Review of an antibody Fv designed against a SirA family protein

The target was a SirA family protein from Clostridia: MHEIDCLGDMCPIPIMKLKQCREIKEHGGQIKLVTDHSCVVESIGSYCRKMHLKMETVEPMNGIWELYITV

The starting Fv, numbered sequentially along each chain, was: VH: QVQLQQSAAELARPGASVKMSCKASGYTFTSYFMHWVKQRPGQGLEWIGYISPRYGKIEYNQNFKDKTTLTADKSSSTAYMQLNSLTSEDSAVYYCARGDGRRGLDYWGQGTLVTVSA VL: DIVLTQSPASLAVSLGQRATISCRASESLLESGANKLNWFQQTPGQPPKLLIYGASKLHSGVPARFSGSGSGTDFSLNIHPMEEDDTAMYFCQQGFNRRYTFGGGTKLEIK

Computed backbone of the complex, before any changes:
Amino acid sequence: MHEIDCLGDMCPIPIMKLKQCREIKEHGGQIKLVTDHSCVVESIGSYCRKMHLKMETVEPMNGIWELYITV
Amino acid sequence: QVQLQQSAAELARPGASVKMSCKASGYTFTSYFMHWVKQRPGQGLEWIGYISPRYGKIEYNQNFKDKTTLTADKSSSTAYMQLNSLTSEDSAVYYCARGDGRRGLDYWGQGTLVTVSA
Amino acid sequence: DIVLTQSPASLAVSLGQRATISCRASESLLESGANKLNWFQQTPGQPPKLLIYGASKLHSGVPARFSGSGSGTDFSLNIHPMEEDDTAMYFCQQGFNRRYTFGGGTKLEIK
């Protein structure tokens, strides 16, 4: 599983990091992205729906989200 | 009951290093960030940085990046801060305080006094 | 860094009256729909105590006579009615983009 640390990253940095990872480019794999901005959850959610990628979201710390994406 | 217990006061000479501790209890240590805050006598509060025990992430105030080292031990639920190359400007009370992504620093330790004198 | 300017630096208020402390930020503290501004109380010899987070949300165990208001760059802490135990230093603190700074503080006393 590829982990992308986006703590402290404002939009649009996290979506840019996601689009650049090998799993997205090669159309396969699992990604864990961590963010502390709700706009990131929304933007990556929209991207995953558009691209037909499965995404699960958990909030293991108040105001911190982990996005689990299957490509 | 949330508690942050800080280590005893330190007396140090210029140029030395000190390492203080902040032992957490009453909550899941990895579910919060641990922040450190400096307060010199009669002055305001300065944010030093935080560490995330869950992710291993450390963020420093730029003014403290070369002065401080933050670590955490998940097995003992203890955060540590080391101050290097001490000067009289480092004489202060140092607080640990926990935080998350939404609320401020909601619980604080009692503080560790550091006194630097020749 | 975002500068927080508190006013007044010192305030004396009669028991039972309203105390108002202002905090102005050099940049907007609104981040993803939430104002990243908190208020702390510090009595001599004690660590700071969280009163208000998110500009207006009361922290657990804090009396309802404390309230916060404001958005963007201008924020206020209100204490009504003023009680003897409220004599303390008060600090605003911001956490926008996790670059934390504190205001210079306001000393509040009983008149």

All structures and binding effects here were computed rather than measured, and may be mistaken.

The first design carried heavy K57L, removing a CDR-H2 lysine that lay against target D5 and L7 and formed a salt bridge with D5. Predicted affinity decreased sharply. The model could not place the antibody reliably, but loss of the charge pair was a likely cause.

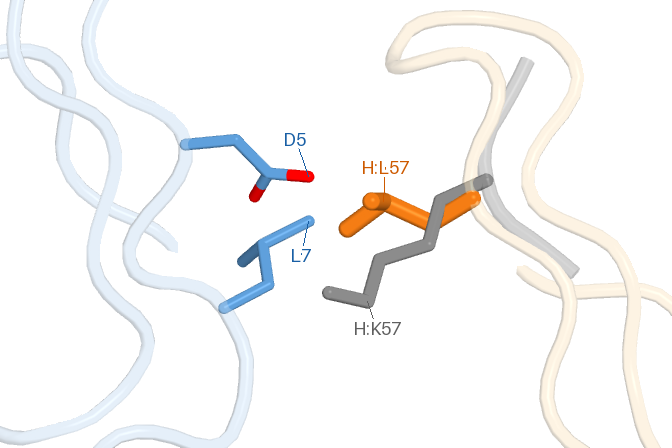
Heavy K57L laid onto the earlier pose near target D5 and L7, with the old side chain gray, the new one orange and target residues blue. The close-ups each come from a single predicted structure, whose polar contacts are dashed; some don't hold up in repeat predictions, and the text doesn't count them.

Heavy R54Y replaced a CDR-H2 arginine that touched target P60 and M61 and paired with E66. Computed binding held level, and the starting Fv remained the current lead. The tyrosine kept only the M61 contact, suggesting that this salt bridge was dispensable.

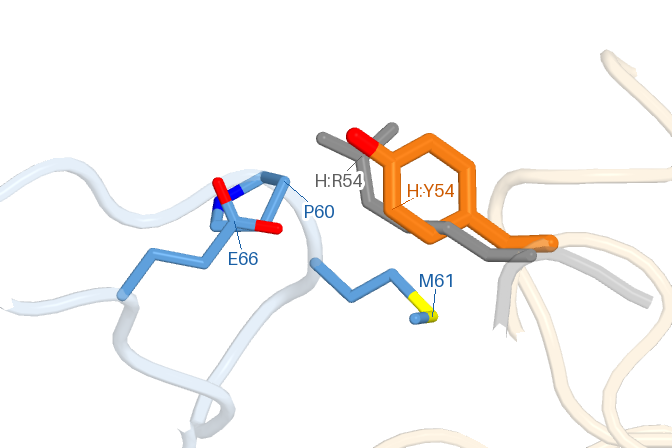
Heavy R54Y with target P60, M61 and E66.

Light E31L/S32I made two CDR-L1 residues hydrophobic. The glutamate had hydrogen-bonded to target H37, while the serine grazed H37, S38 and C39. This design was far less likely to bind, by the model. No dependable pose emerged; the loop may have needed a polar anchor, though the two mutations were not separated.

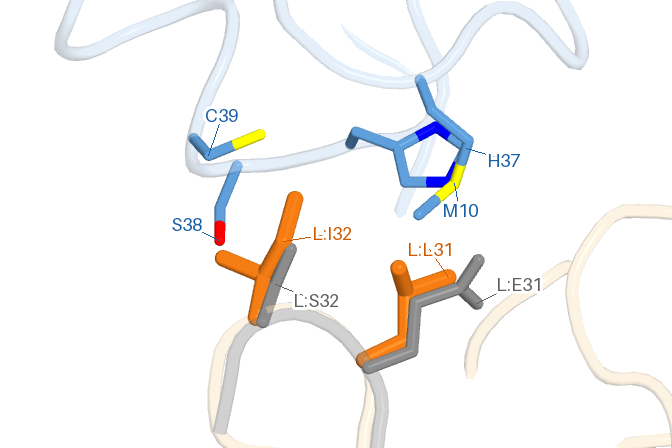
Light E31L/S32I laid onto the earlier pose, with target M10, H37, S38 and C39.

Heavy Y55H/D100L changed a CDR-H2 tyrosine that rested on target V34, I64 and E66 and hydrogen-bonded to E66, along with a CDR-H3 aspartate bonded to target N62. The pair was predicted to impair binding severely. With the pose uncertain, reduced packing and lost hydrogen bonds were both plausible explanations.

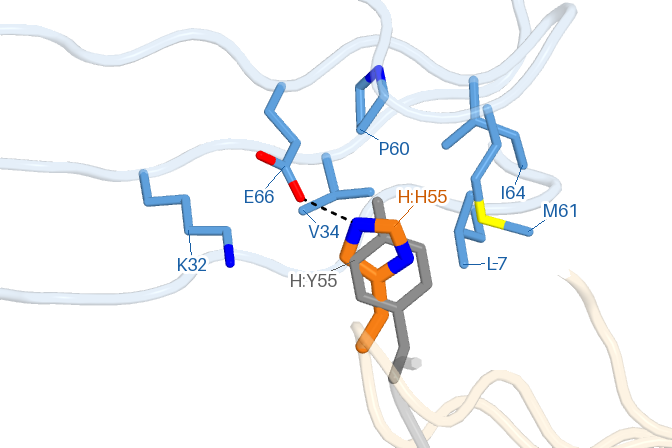
Heavy Y55H amid target residues including V34, I64 and E66.

Light F96Y added a hydroxyl to the CDR-L3 ring that sat against target M10. The design was about equal by the score and was not kept. The tyrosine only brushed M10, and its hydroxyl apparently found no useful partner.

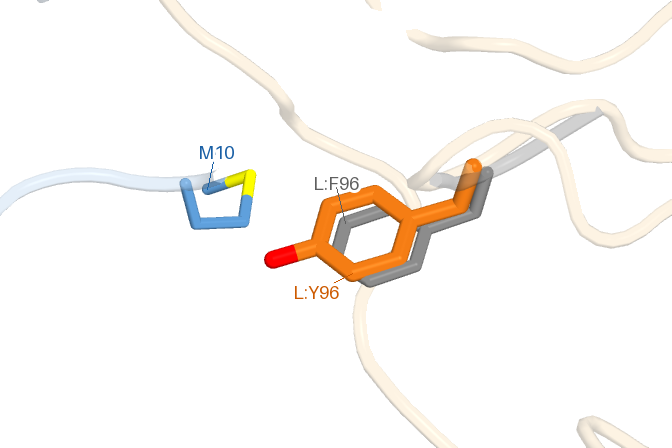
Light F96Y beside target M10.

Heavy K57M put a long, flexible, neutral side chain in place of the lysine contacting target D5 and L7. Computed binding went down steeply, and the complex could not be modelled with confidence. Since methionine roughly preserves lysine's shape, this result and the leucine result both pointed to a need for positive charge opposite D5.

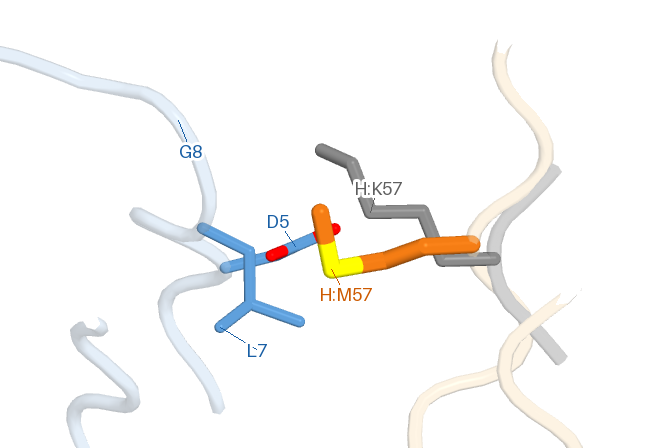
Heavy K57M laid onto the earlier pose, with target D5, L7 and G8.

Light F96Y/N97G combined the tyrosine at the target M10 contact with removal of an asparagine that skimmed target G8. Predicted affinity increased, and this became the current lead. Light Y96 now lay against target M10 and H37, with a backbone hydrogen bond to H37, while the glycine made no lasting contact. Light S32 gained a hydrogen bond to target S38, and light R98 gained a salt bridge to target D9 while losing its packing against L7. Because F96Y alone had been neutral, the glycine probably mattered, perhaps by letting the loop reposition its neighbours.

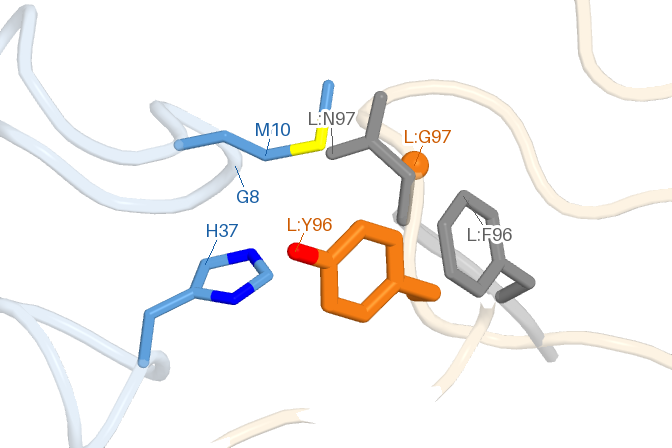
Light F96Y/N97G with target G8, M10 and H37.

The next design joined heavy Y55L with light K36S. In the current lead, the tyrosine covered target L7, V34, I64 and E66 and hydrogen-bonded to E66; the lysine scarcely reached target D36. Predicted affinity was essentially unchanged, and neither mutation was retained. Leucine settled against target V34 and M61, the serine had no stable partner, and light E31 moved from target H37 and C39 to M10. Hydrophobic packing seemed able to stand in for the tyrosine, at least in this pairing.

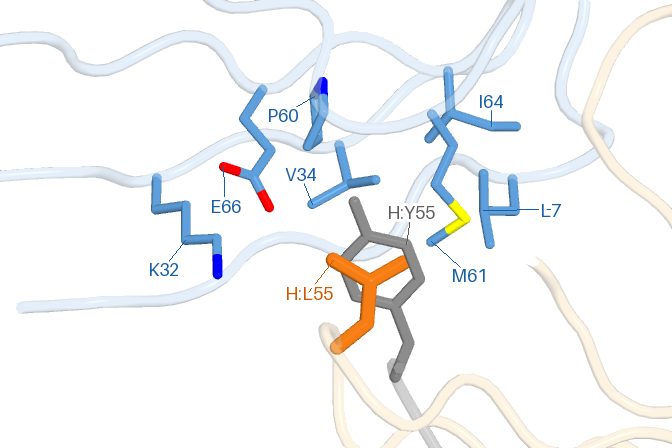
Heavy Y55L with target residues including L7, V34, M61 and E66.

Heavy R102S shortened a CDR-H3 arginine that formed a salt bridge with target E59, hydrogen-bonded to N62 and touched G63. The model found binding about as likely as before, so the current lead stood. Serine hardly reached N62, and light Y96 lost its backbone bond to target H37. A new hydrogen bond from heavy R103 to H37 may have compensated.

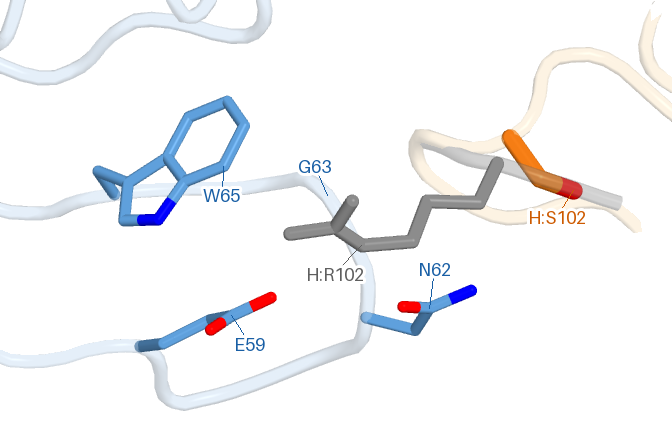
Heavy R102S with target E59, N62, G63 and W65.

Heavy S31W/Y55H enlarged a CDR-H1 serine at the fringe of target M61 and replaced the tyrosine over target L7, V34, I64 and E66. The result was far inferior by the score. The pose shifted, the tryptophan found no consistent contact, and histidine only grazed L7 and I64. Both designs containing Y55H had fared badly, hinting that a smaller, more polar ring suited this patch poorly, although it was never tested alone.

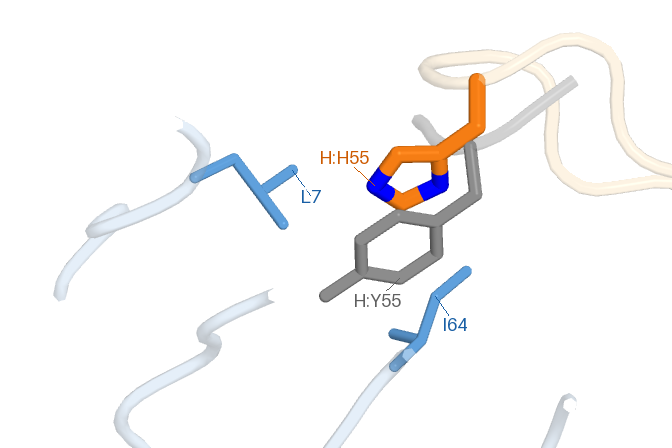
Heavy Y55H near target L7 and I64, with the old binder laid onto the new pose.

Heavy G101I was paired with light E31D. The glycine had shared a backbone hydrogen bond with target N62, and the glutamate had bonded to target H37 and the backbone of S38 and C39. Computed binding went down. Isoleucine pressed against target D36, G63 and I64 without the N62 bond, the aspartate held no steady contact, and light Y96 came away from target M10. Added bulk in CDR-H3 may have disturbed the light chain's fit, but this design alone could not assign the blame.

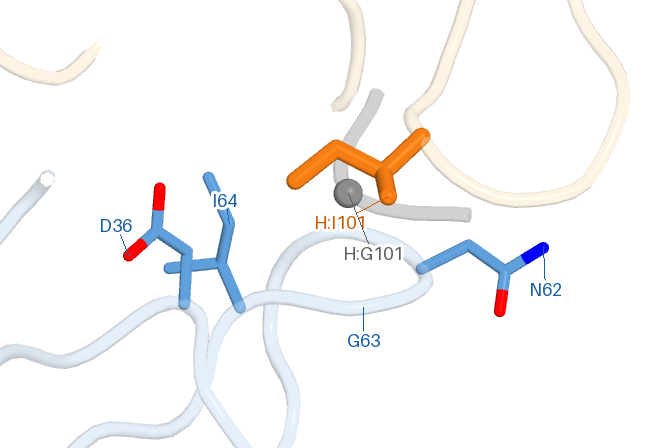
Heavy G101I with target D36, N62, G63 and I64.

Heavy Y32R and light R98L replaced, respectively, a tyrosine marginally touching target M61 and an arginine that lay on target G8 and paired with D9. Together they were predicted to impair binding. In the shifted pose, the new arginine merely brushed target P60 and the leucine brushed M61. Losing the D9 salt bridge was one plausible reason.

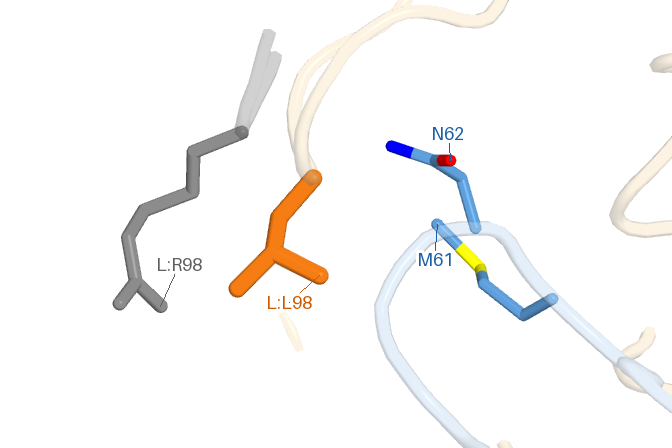
Light R98L near target M61 and N62, with the old binder laid onto the new pose.

Heavy R54N/R103D removed two arginines, the first contacting target P60, M61 and E66 and the second just reaching N62. Computed binding hardly moved, and the pair was set aside. Asparagine kept the M61 contact, aspartate hydrogen-bonded to N62, and heavy Y55 also reached M61. The salt bridge to E66 again appeared optional.

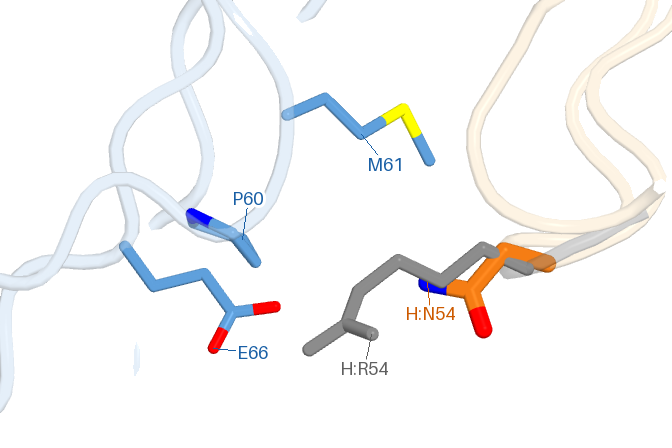
Heavy R54N with target P60, M61 and E66.

Heavy Y55K placed a positive charge where the tyrosine met target L7, V34, I64 and E66. Predicted affinity decreased greatly, and no trustworthy pose was found. Despite the nearby glutamate, this largely hydrophobic patch probably accommodated a charged side chain poorly.

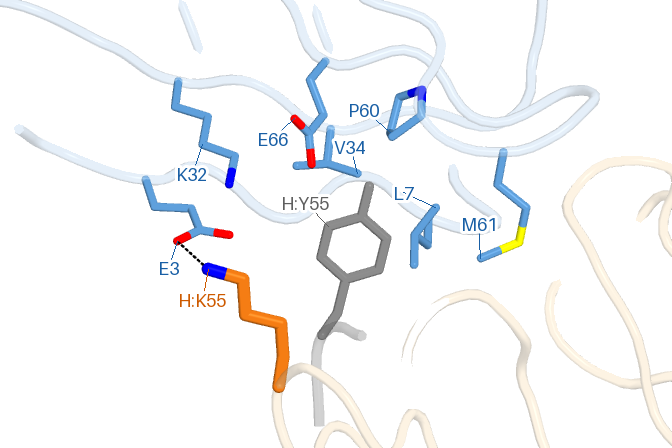
Heavy Y55K with target residues including L7, K32, V34 and E66.

Light E31D, on its own, shortened the acid that bonded to target H37 and the backbone of S38 and C39. This design was far superior by the score and became the current lead. Aspartate kept both bonds to the target backbone, lay against H37 and S38, and added hydrogen bonds to S38. Light S32 switched its bond from target S38 to the backbone of C39. The shorter, less flexible acid likely fitted the start of this target helix more closely. In hindsight, heavy G101I was the probable cause of the earlier pair's decline.

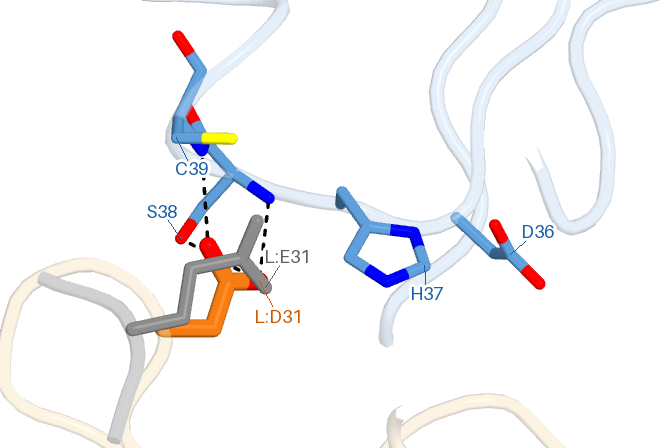
Light E31D with target D36, H37, S38 and C39.

Heavy S52L/R54Y altered a serine with no regular target contact and the arginine on target P60, M61 and E66. The combination was predicted to improve binding and was carried forward as the current lead. Both new side chains packed against M61, while heavy F33 gave up target L7 and M61 and heavy Y55 gave up target I64. A snugger hydrophobic enclosure of the methionine could explain the gain. R54Y had been neutral in the starting Fv, which suggested a role for the leucine, but S52L was not tested alone.

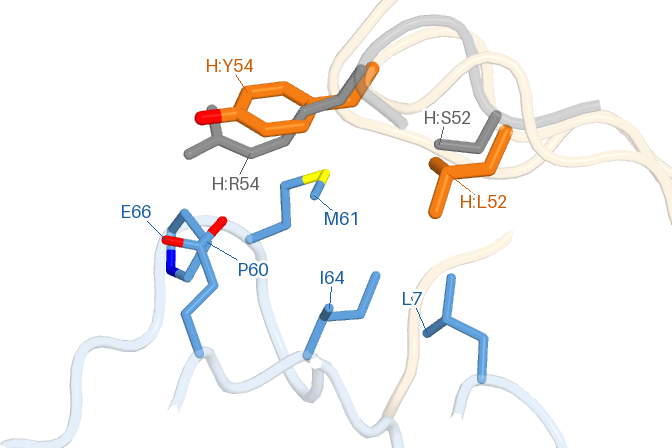
Heavy S52L/R54Y with target L7, P60, M61, I64 and E66.

Heavy Y55R came with light R98V. The tyrosine had rested on target L7, V34 and M61 and bonded to E66; the arginine had touched target G8 and paired with D9, close to the like charge of K17. By the model, this design was much less likely to bind. Heavy R55 kept the V34 contact and formed salt bridges with target E3 and D5, but sat near target K32. Valine touched G8 and shared a backbone bond with it. The new salt bridges apparently could not offset some mix of repulsion, reduced packing and the lost D9 pairing.

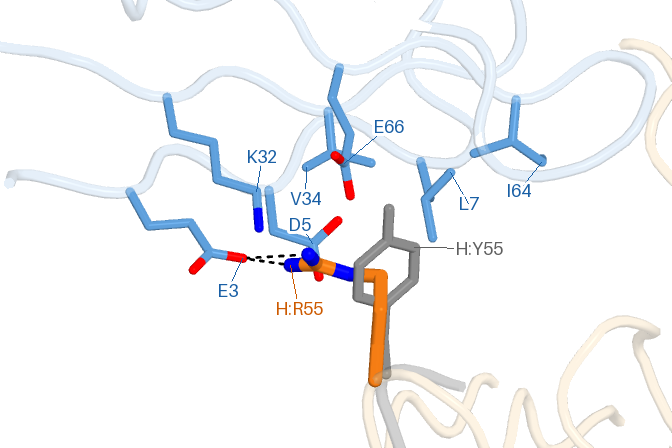
Heavy Y55R with target residues including E3, D5, K32 and V34.

Heavy G101N and light S32I changed the glycine bonded to the target N62 backbone and a serine that touched target S38 and bonded to C39 and E42. Predicted affinity stayed about the same, leaving the current lead in place. Unlike isoleucine at heavy 101, asparagine preserved the N62 bond, and it added bonds to the backbone of target D36 and G63. Light I32 lay against S38 and C39 without the serine's hydrogen bonds. Bonds from light D31 to target S38 and from heavy R102 to target N62 were also lost, so gains and losses may have cancelled.

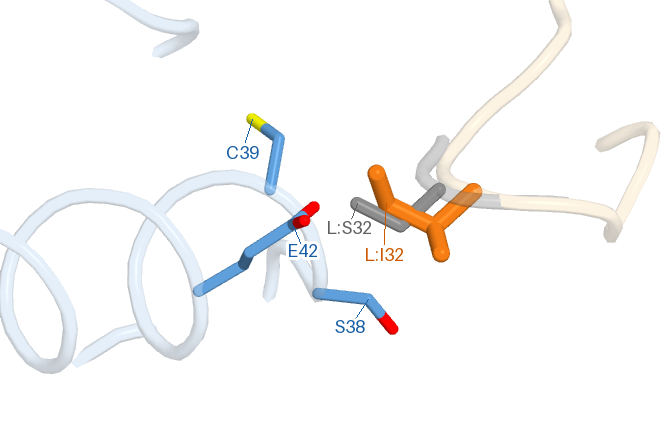
Light S32I with target S38, C39 and E42.

The best design overall carried heavy S52L/R54Y and light E31D/F96Y/N97G. Its predicted binding was far better than that of the starting Fv, and its interface was modelled with confidence.

Its sequence was: VH: QVQLQQSAAELARPGASVKMSCKASGYTFTSYFMHWVKQRPGQGLEWIGYILPYYGKIEYNQNFKDKTTLTADKSSSTAYMQLNSLTSEDSAVYYCARGDGRRGLDYWGQGTLVTVSA VL: DIVLTQSPASLAVSLGQRATISCRASESLLDSGANKLNWFQQTPGQPPKLLIYGASKLHSGVPARFSGSGSGTDFSLNIHPMEEDDTAMYFCQQGYGRRYTFGGGTKLEIK

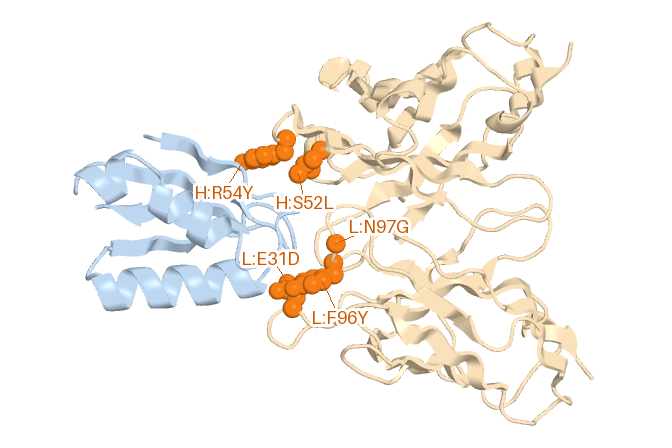
The final complex, with the target pale blue, the binder pale orange and side chains that differ from the start as orange spheres.

On the heavy chain, the predictions favored a lysine at 57 opposite target D5, and hydrophobic side chains at 52, 54 and 55 around target M61. Tyrosine at heavy 55 also covered target L7 and V34 and bonded to E66, and leucine was tolerated there in one pairing. Heavy D100 and the backbone of heavy 101 held target N62, whereas the salt bridges from heavy 54 and 102 appeared expendable.

On the light chain, the predictions favored a short acid at 31 against target S38 and C39, tyrosine at 96 beside glycine at 97 for target M10 and H37, and probably arginine at 98 for target D9. They argued most clearly against removing the charge at heavy 57 or placing a positive charge at heavy 55. On the weaker evidence of paired mutations, they also disfavored histidine at heavy 55, a branched hydrophobic residue at heavy 101, and hydrophobic replacements at light 31 or 98.